# Mutational analysis of a minibinder against an Azospirillum phosphatase-family protein

The target is a phosphatidic acid phosphatase type 2/haloperoxidase domain-containing protein from Azospirillum.

Target sequence: MEQNSDQGSIENQGIENPGGGIGYGGRPAPAALQPALTAVDTLDAQVHDIVTCDPGPVSKALATAGHYAIKRHVLIPSFAIAGIVGLMTGQQDLRRAGIVGVLGLVATATASRSIKRYVKRRRPDECEPRQRPGKRISARSLPSGHAGSAFAAATALATVSRSPTQSLMIYGAAAAIASGRVVKHRHWASDVVAGALLGTAITLAARRLLAR

Starting binder sequence: DKKILKLFKIVFEVLFKQFKELLKSAPKKGGDKMSKENYKKMMEFRKEFNKLMSSSGSNDEERKKAMIKALITMLLMDELMEELEEELEEEEE

All structures and binding effects described here are computed, not measured.

## 1. p.Gln18Arg

Binder Gln18, in helix 1, packs against target Thr110 and Arg113 and hydrogen-bonds to Ser114 and the Thr110 backbone. Its replacement by arginine is predicted to be strongly deleterious. No reliable pose emerges, plausibly because the longer side chain disrupts those bonds and brings positive charge near target Arg113.

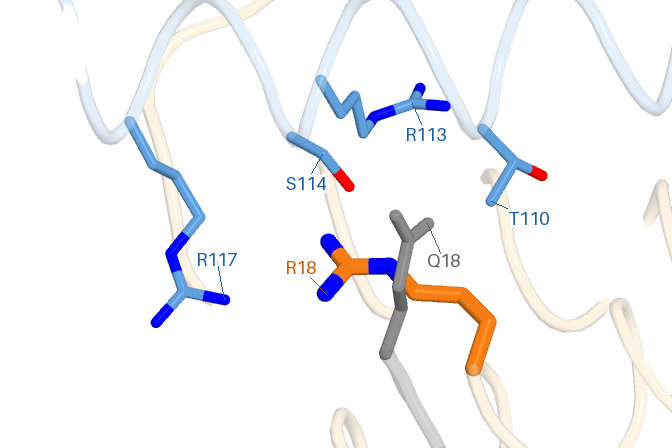
The p.Gln18Arg site (old side chain gray, new orange), with target Thr110, Arg113, Ser114 and Arg117 in blue. Each close-up shows one of several predicted models, with close polar atoms joined by dashes; only those that persist from model to model count as bonds in the text.

## 2. p.Leu7Phe, p.Asp78Pro, p.Glu79Gln

Binder Leu7 rests on target Leu103 and Leu209. In helix 3, Asp78 forms salt bridges with target Arg72 and Arg113, while Glu79 has no stable contact. Predicted affinity decreases sharply. Phe7 adds target Ala206 and Gln79 grazes His73, but Pro78 loses both bridges. That loss and proline's tendency to break helices are the likeliest causes.

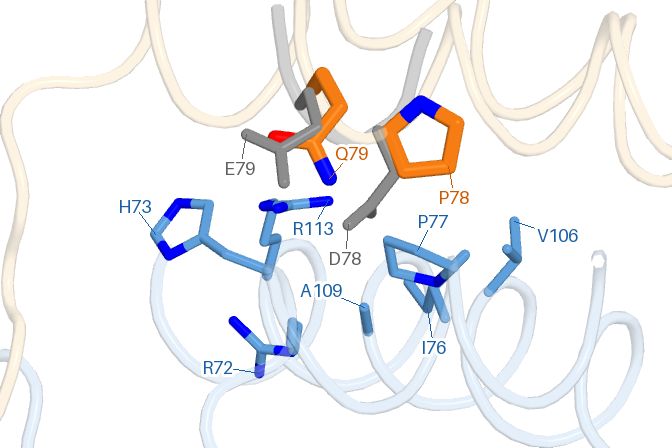
Mutations p.Asp78Pro and p.Glu79Gln near target Arg72, His73 and Arg113.

## 3. p.Lys64Pro, p.Asp78Met, p.Met81Lys

In the parent, still the starting design, Lys64 contacts target Leu87, Asp78 bridges the two arginines, and Met81 lies against target Arg113. This candidate is a much poorer predicted binder, with no dependable pose. A helical proline, a lost acid and a lysine beside arginine could each contribute.

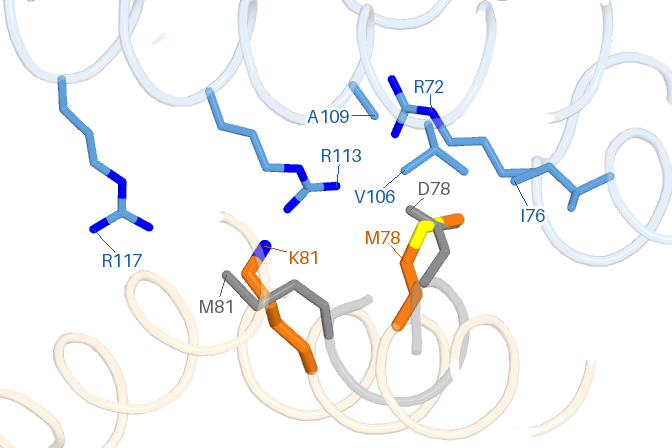
Mutations p.Asp78Met and p.Met81Lys near target Arg72, Arg113 and Arg117.

## 4. p.Ile72Met, p.Met74Arg, p.Glu82Lys

Binder Ile72 and Met74 cover target Ile84 and Val106, respectively, and Glu82 pairs with target Arg72. Together the mutations are predicted to impair binding severely. The pose is uncertain, but placing charge on a nonpolar surface and reversing a paired charge are both plausible liabilities.

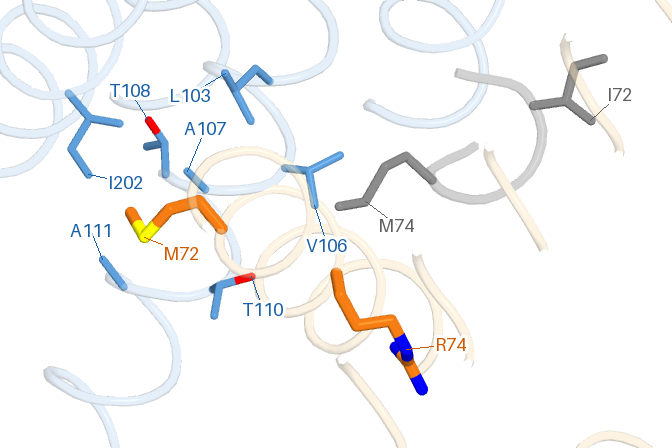
Mutations p.Met74Arg and p.Ile72Met, overlaid on the parent's pose, with target Leu103, Val106 and Thr110.

## 5. p.Asp1Ser, p.Asp78Glu, p.Glu90Lys

Binder Asp1 and Glu90 make no lasting target contact, whereas Asp78 touches target Ile76 and Val106 besides bridging Arg72 and Arg113. The combination is predicted to be beneficial, and this candidate becomes the parent. Glu78 keeps all these contacts, and Ser1 and Lys90 make none. Glutamate's longer reach and greater helix propensity may help, although its contribution is not isolated.

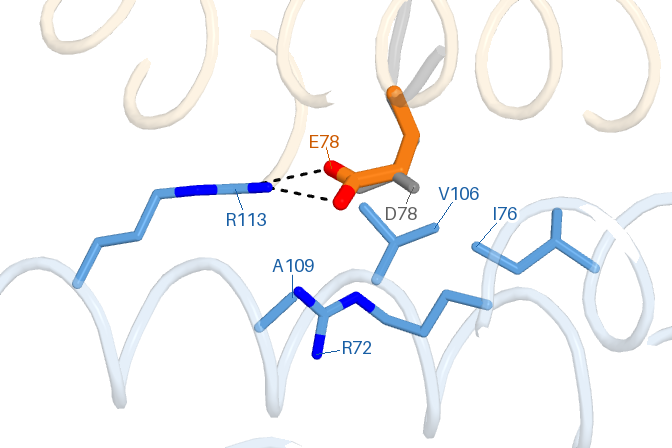
Mutation p.Asp78Glu with target Arg72, Ile76, Val106 and Arg113.

## 6. p.Ser1Gln, p.Glu78Tyr, p.Glu79Leu

The parent's Ser1 has no stable contact, Glu78 holds both salt bridges, and Glu79 brushes target His73. Predicted affinity decreases. Tyr78 packs against target Arg72, Ile76, Val106 and Ala109, Leu79 meets His73, and Gln1 stays free. The added packing apparently cannot replace charge pairing.

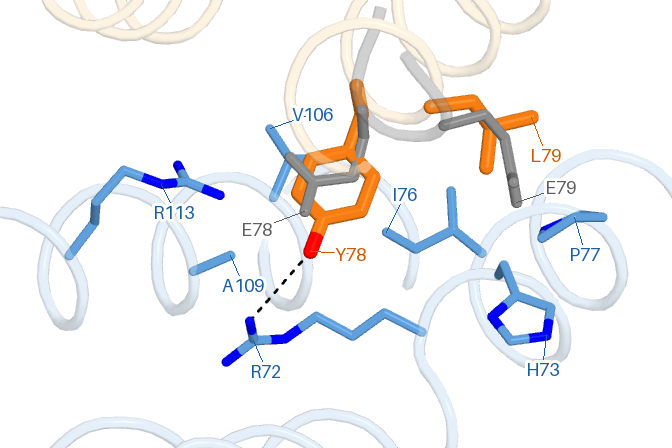
Mutations p.Glu78Tyr and p.Glu79Leu near target Arg72, His73 and Arg113.

## 7. p.Ile4Glu

Binder Ile4, near the start of helix 1, leans on target Leu210. Glutamate here is predicted to be neutral, and the parent is retained. Glu4 keeps that contact, reaches target Ile99 and forms a salt bridge with Arg95. The new pairing may merely offset the cost of removing water from a charge.

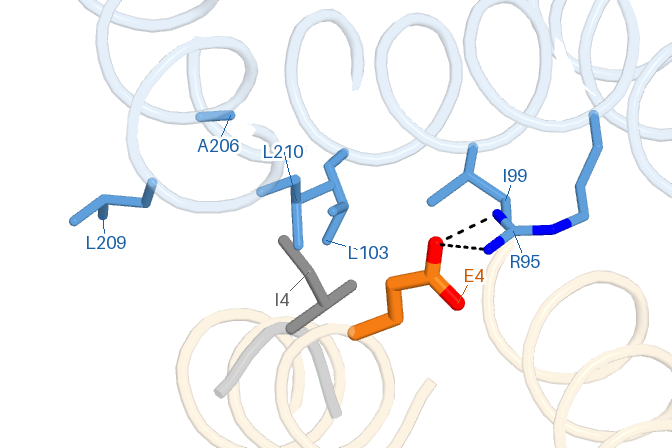
Mutation p.Ile4Glu with target Arg95, Ile99 and Leu210.

## 8. p.Glu78Ala, p.Glu82Gln, p.Glu92Asn

Binder Glu78 and Glu82 both pair with target Arg72, Glu78 also engages Arg113, and Glu92 has no steady partner. Removing the three acids is predicted to be highly deleterious. No credible pose remains, probably because the arginines lose much of their complementary charge.

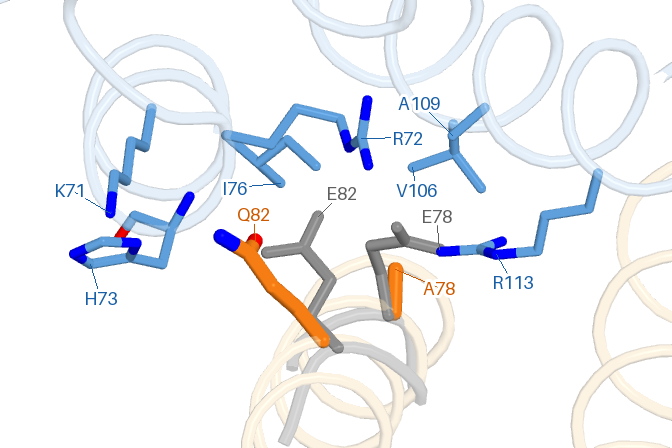
Mutations p.Glu78Ala and p.Glu82Gln, overlaid on the parent's pose, near target Arg72 and Arg113.

## 9. p.Glu78Tyr, p.Glu79Ala, p.Glu82Tyr

The salt-bridging Glu78 and Glu82 of the binder now become tyrosines, and Glu79, which skims target His73, becomes alanine. The result is a far poorer predicted binder that cannot be placed reliably. The decline exceeds that of candidate 6, which also carries Tyr78, suggesting that Glu82 matters when position 78 is uncharged.

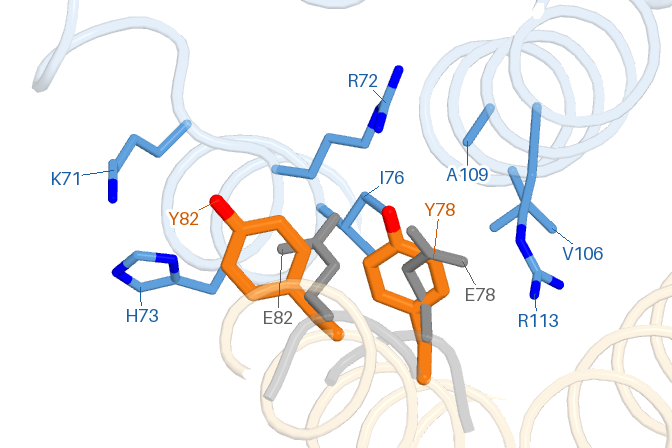
Mutations p.Glu78Tyr and p.Glu82Tyr near target Arg72, His73 and Arg113.

## 10. p.Lys64Leu

Binder Lys64, in helix 3, lies against target Leu87. Leucine in its place is predicted to impair binding greatly. Leu64 still touches Leu87, but the binder loses the contacts of Ile68 with Leu87 and Ile72 with Ile84, and the bridge from Glu82 to Arg72. Helix 3 may shift, though the local contacts do not explain why.

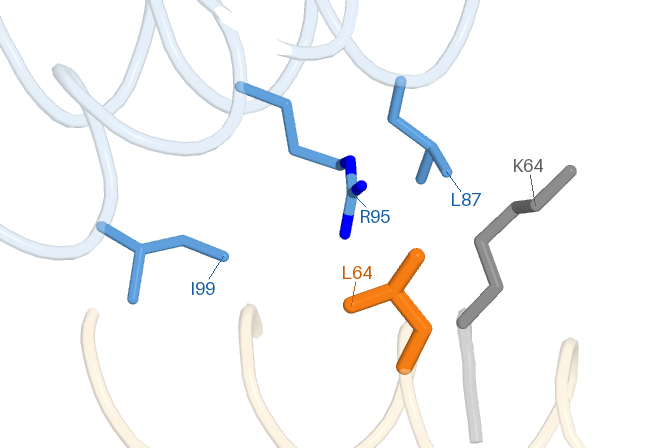
Mutation p.Lys64Leu with target Leu87, Arg95 and Ile99.

## 11. p.Leu71Val

Binder Leu71 sits against target Gly83, Ile99 and Val102. With valine, predicted affinity decreases steeply, and no trustworthy pose is found. The shorter, β-branched side chain probably underfills the space beside the glycine and suits the helix less well.

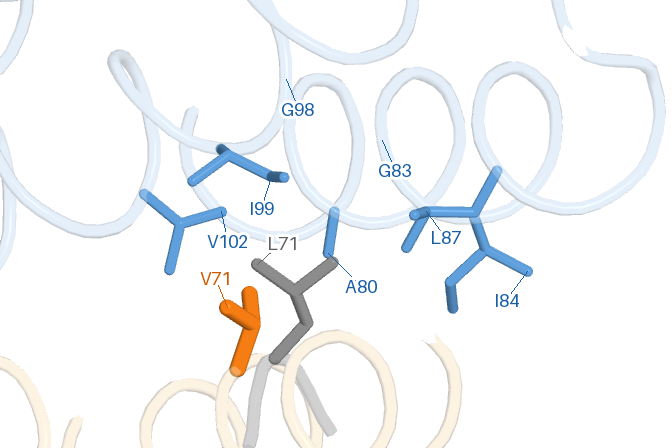
Mutation p.Leu71Val, overlaid on the parent's pose, with target Gly83, Ile99 and Val102.

## 12. p.Ile4Trp

Binder Ile4, which contacts target Leu210, is enlarged to tryptophan. Predicted affinity is essentially unchanged, so the parent stands. Trp4 gains no further partner, and binder Ile68 slips off target Leu87. Tolerance of both glutamate and tryptophan suggests a permissive site at the interface edge.

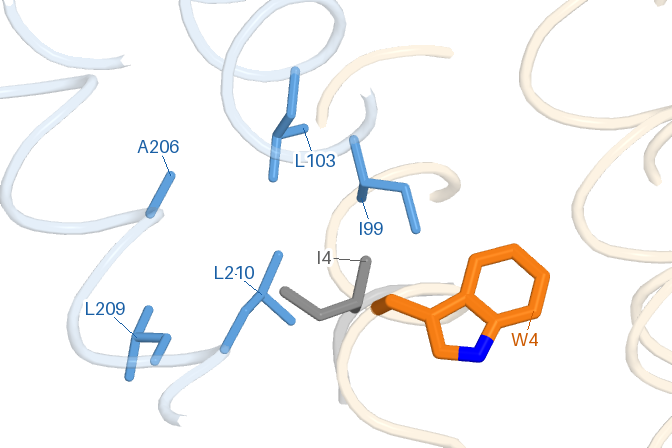
Mutation p.Ile4Trp with target Ile99, Leu209 and Leu210.

## 13. p.Leu15Ala

Binder Leu15, in helix 1, only grazes target Val106, Thr110 and Arg113. Truncation to alanine is predicted to improve binding, and the mutation is carried forward. Ala15 just reaches Thr110, while binder Glu82 gains packing against target Arg72. Less bulk may let the helices settle better, but the contacts offer little explanation.

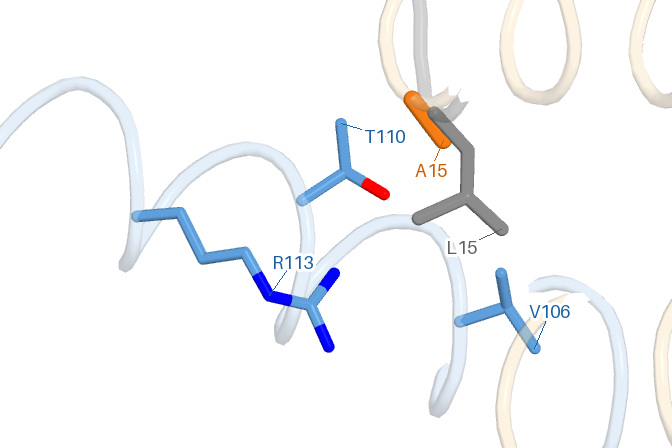
Mutation p.Leu15Ala with target Val106, Thr110 and Arg113.

## 14. p.Lys36Asp, p.Met67Ile, p.Leu75Ser

The parent's Lys36, in helix 2, makes no stable target contact. Met67 covers target Leu87 and Ile99, and Leu75 covers Ile76 and Pro77. The set is predicted to be neutral and is not adopted. Ile67 keeps both partners, Asp36 remains free, Ser75 makes only glancing contact, and Glu82 loses its bridge. New helix 1 contacts with target Ile99, Leu209 and Leu210 may compensate.

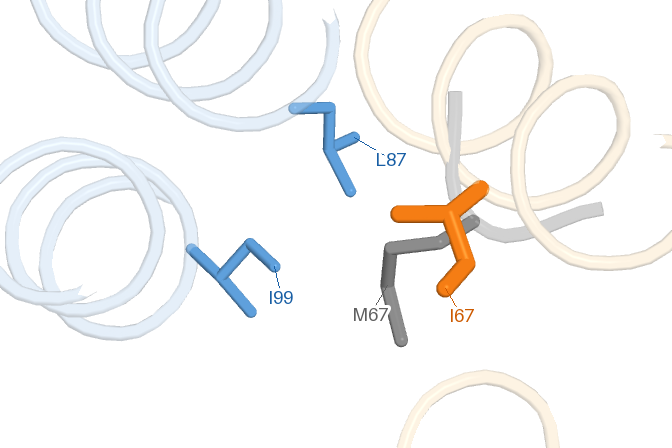
Mutation p.Met67Ile with target Leu87 and Ile99.

## 15. p.Leu71Met

Methionine replaces binder Leu71 against target Gly83, Ile99 and Val102. This candidate is a comparable predicted binder, leaving the parent in place. Met71 preserves these contacts and adds target Ile84. Taken with the valine result, this suggests that the site needs a hydrophobic side chain with at least leucine's reach.

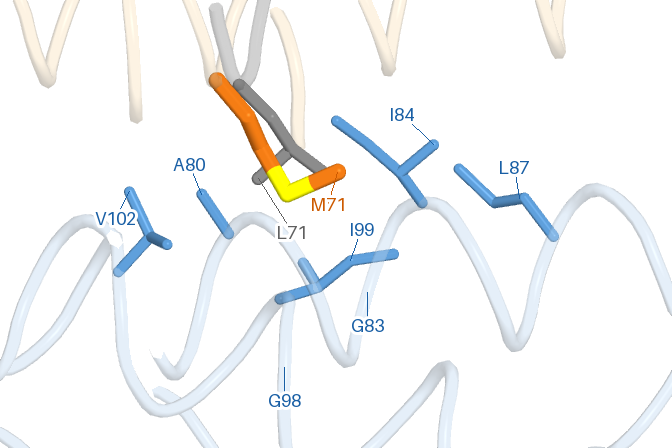
Mutation p.Leu71Met with target Gly83, Ile84, Ile99 and Val102.

## 16. p.Ile4Glu, p.Val14Gln, p.Met74Ala

Binder Ile4, Val14 and Met74 contact target Leu210, Thr110 and Val106, respectively. The predicted effect is neutral, and the mutations are not kept. Glu4 again pairs with target Arg95, whereas Gln14 and Ala74 touch the target only lightly. Binder Ile72 and Leu75 also lose some packing, perhaps balanced by gains at Leu7, Lys64 and Glu89.

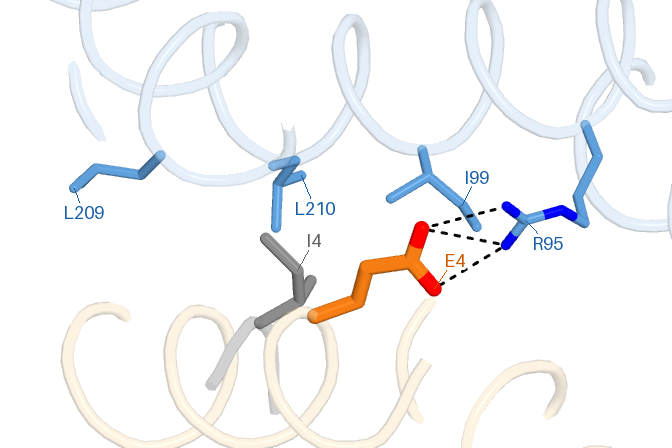
Mutation p.Ile4Glu with target Arg95, Ile99, Leu209 and Leu210.

## The best design and the target's preferences

Candidate 13 is the best overall. It carries p.Asp1Ser, p.Leu15Ala, p.Asp78Glu and p.Glu90Lys, has a confidently modelled interface, and is a far better predicted binder than the starting design.

Final binder sequence: SKKILKLFKIVFEVAFKQFKELLKSAPKKGGDKMSKENYKKMMEFRKEFNKLMSSSGSNDEERKKAMIKALITMLLMEELMEELEEELEKEEE

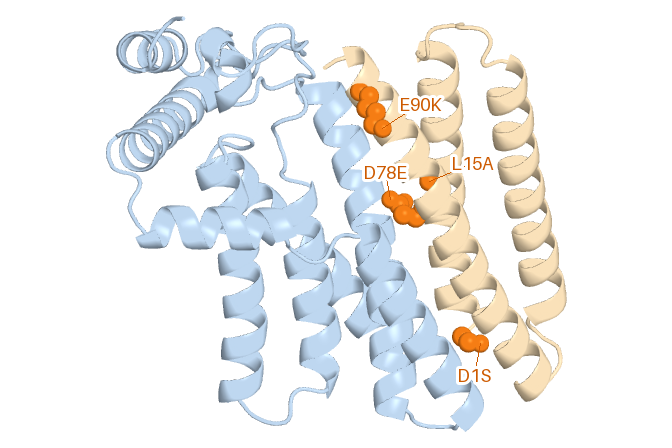
The final complex, with the target pale blue, the binder pale orange and side chains that differ from the start as orange spheres.

The predictions favor hydrophobic residues on helices 1 and 3 against the target's nonpolar surface. Binder Leu7, Phe8 and Val11 cover the region around target Leu103, while Met67, Ile68, Leu71 and Ile72 cover Ile84, Leu87 and Ile99. Of these, only Leu71 is tested alone, and it accepts methionine but not valine. The predictions also favor hydrogen-bonding glutamine at binder position 18, small alanine at 15 and lysine at 64. Position 4 is permissive, and smaller residues at 74 and 75 are tolerated in the combinations tried.

Against the target's arginines, the predictions favor acids. Binder Glu78 pairs with Arg72 and Arg113, supported by Glu82 at Arg72, Glu85 at Arg113 and Arg140, Glu89 at Arg140, and Glu21 at Arg117. Every candidate lacking an acid at 78 is a poorer predicted binder, although each carries other mutations. The predictions argue against arginine at 18 and leucine at 64 and, on evidence from combinations only, against prolines in helix 3 and positive charge at 74, 81 or 82.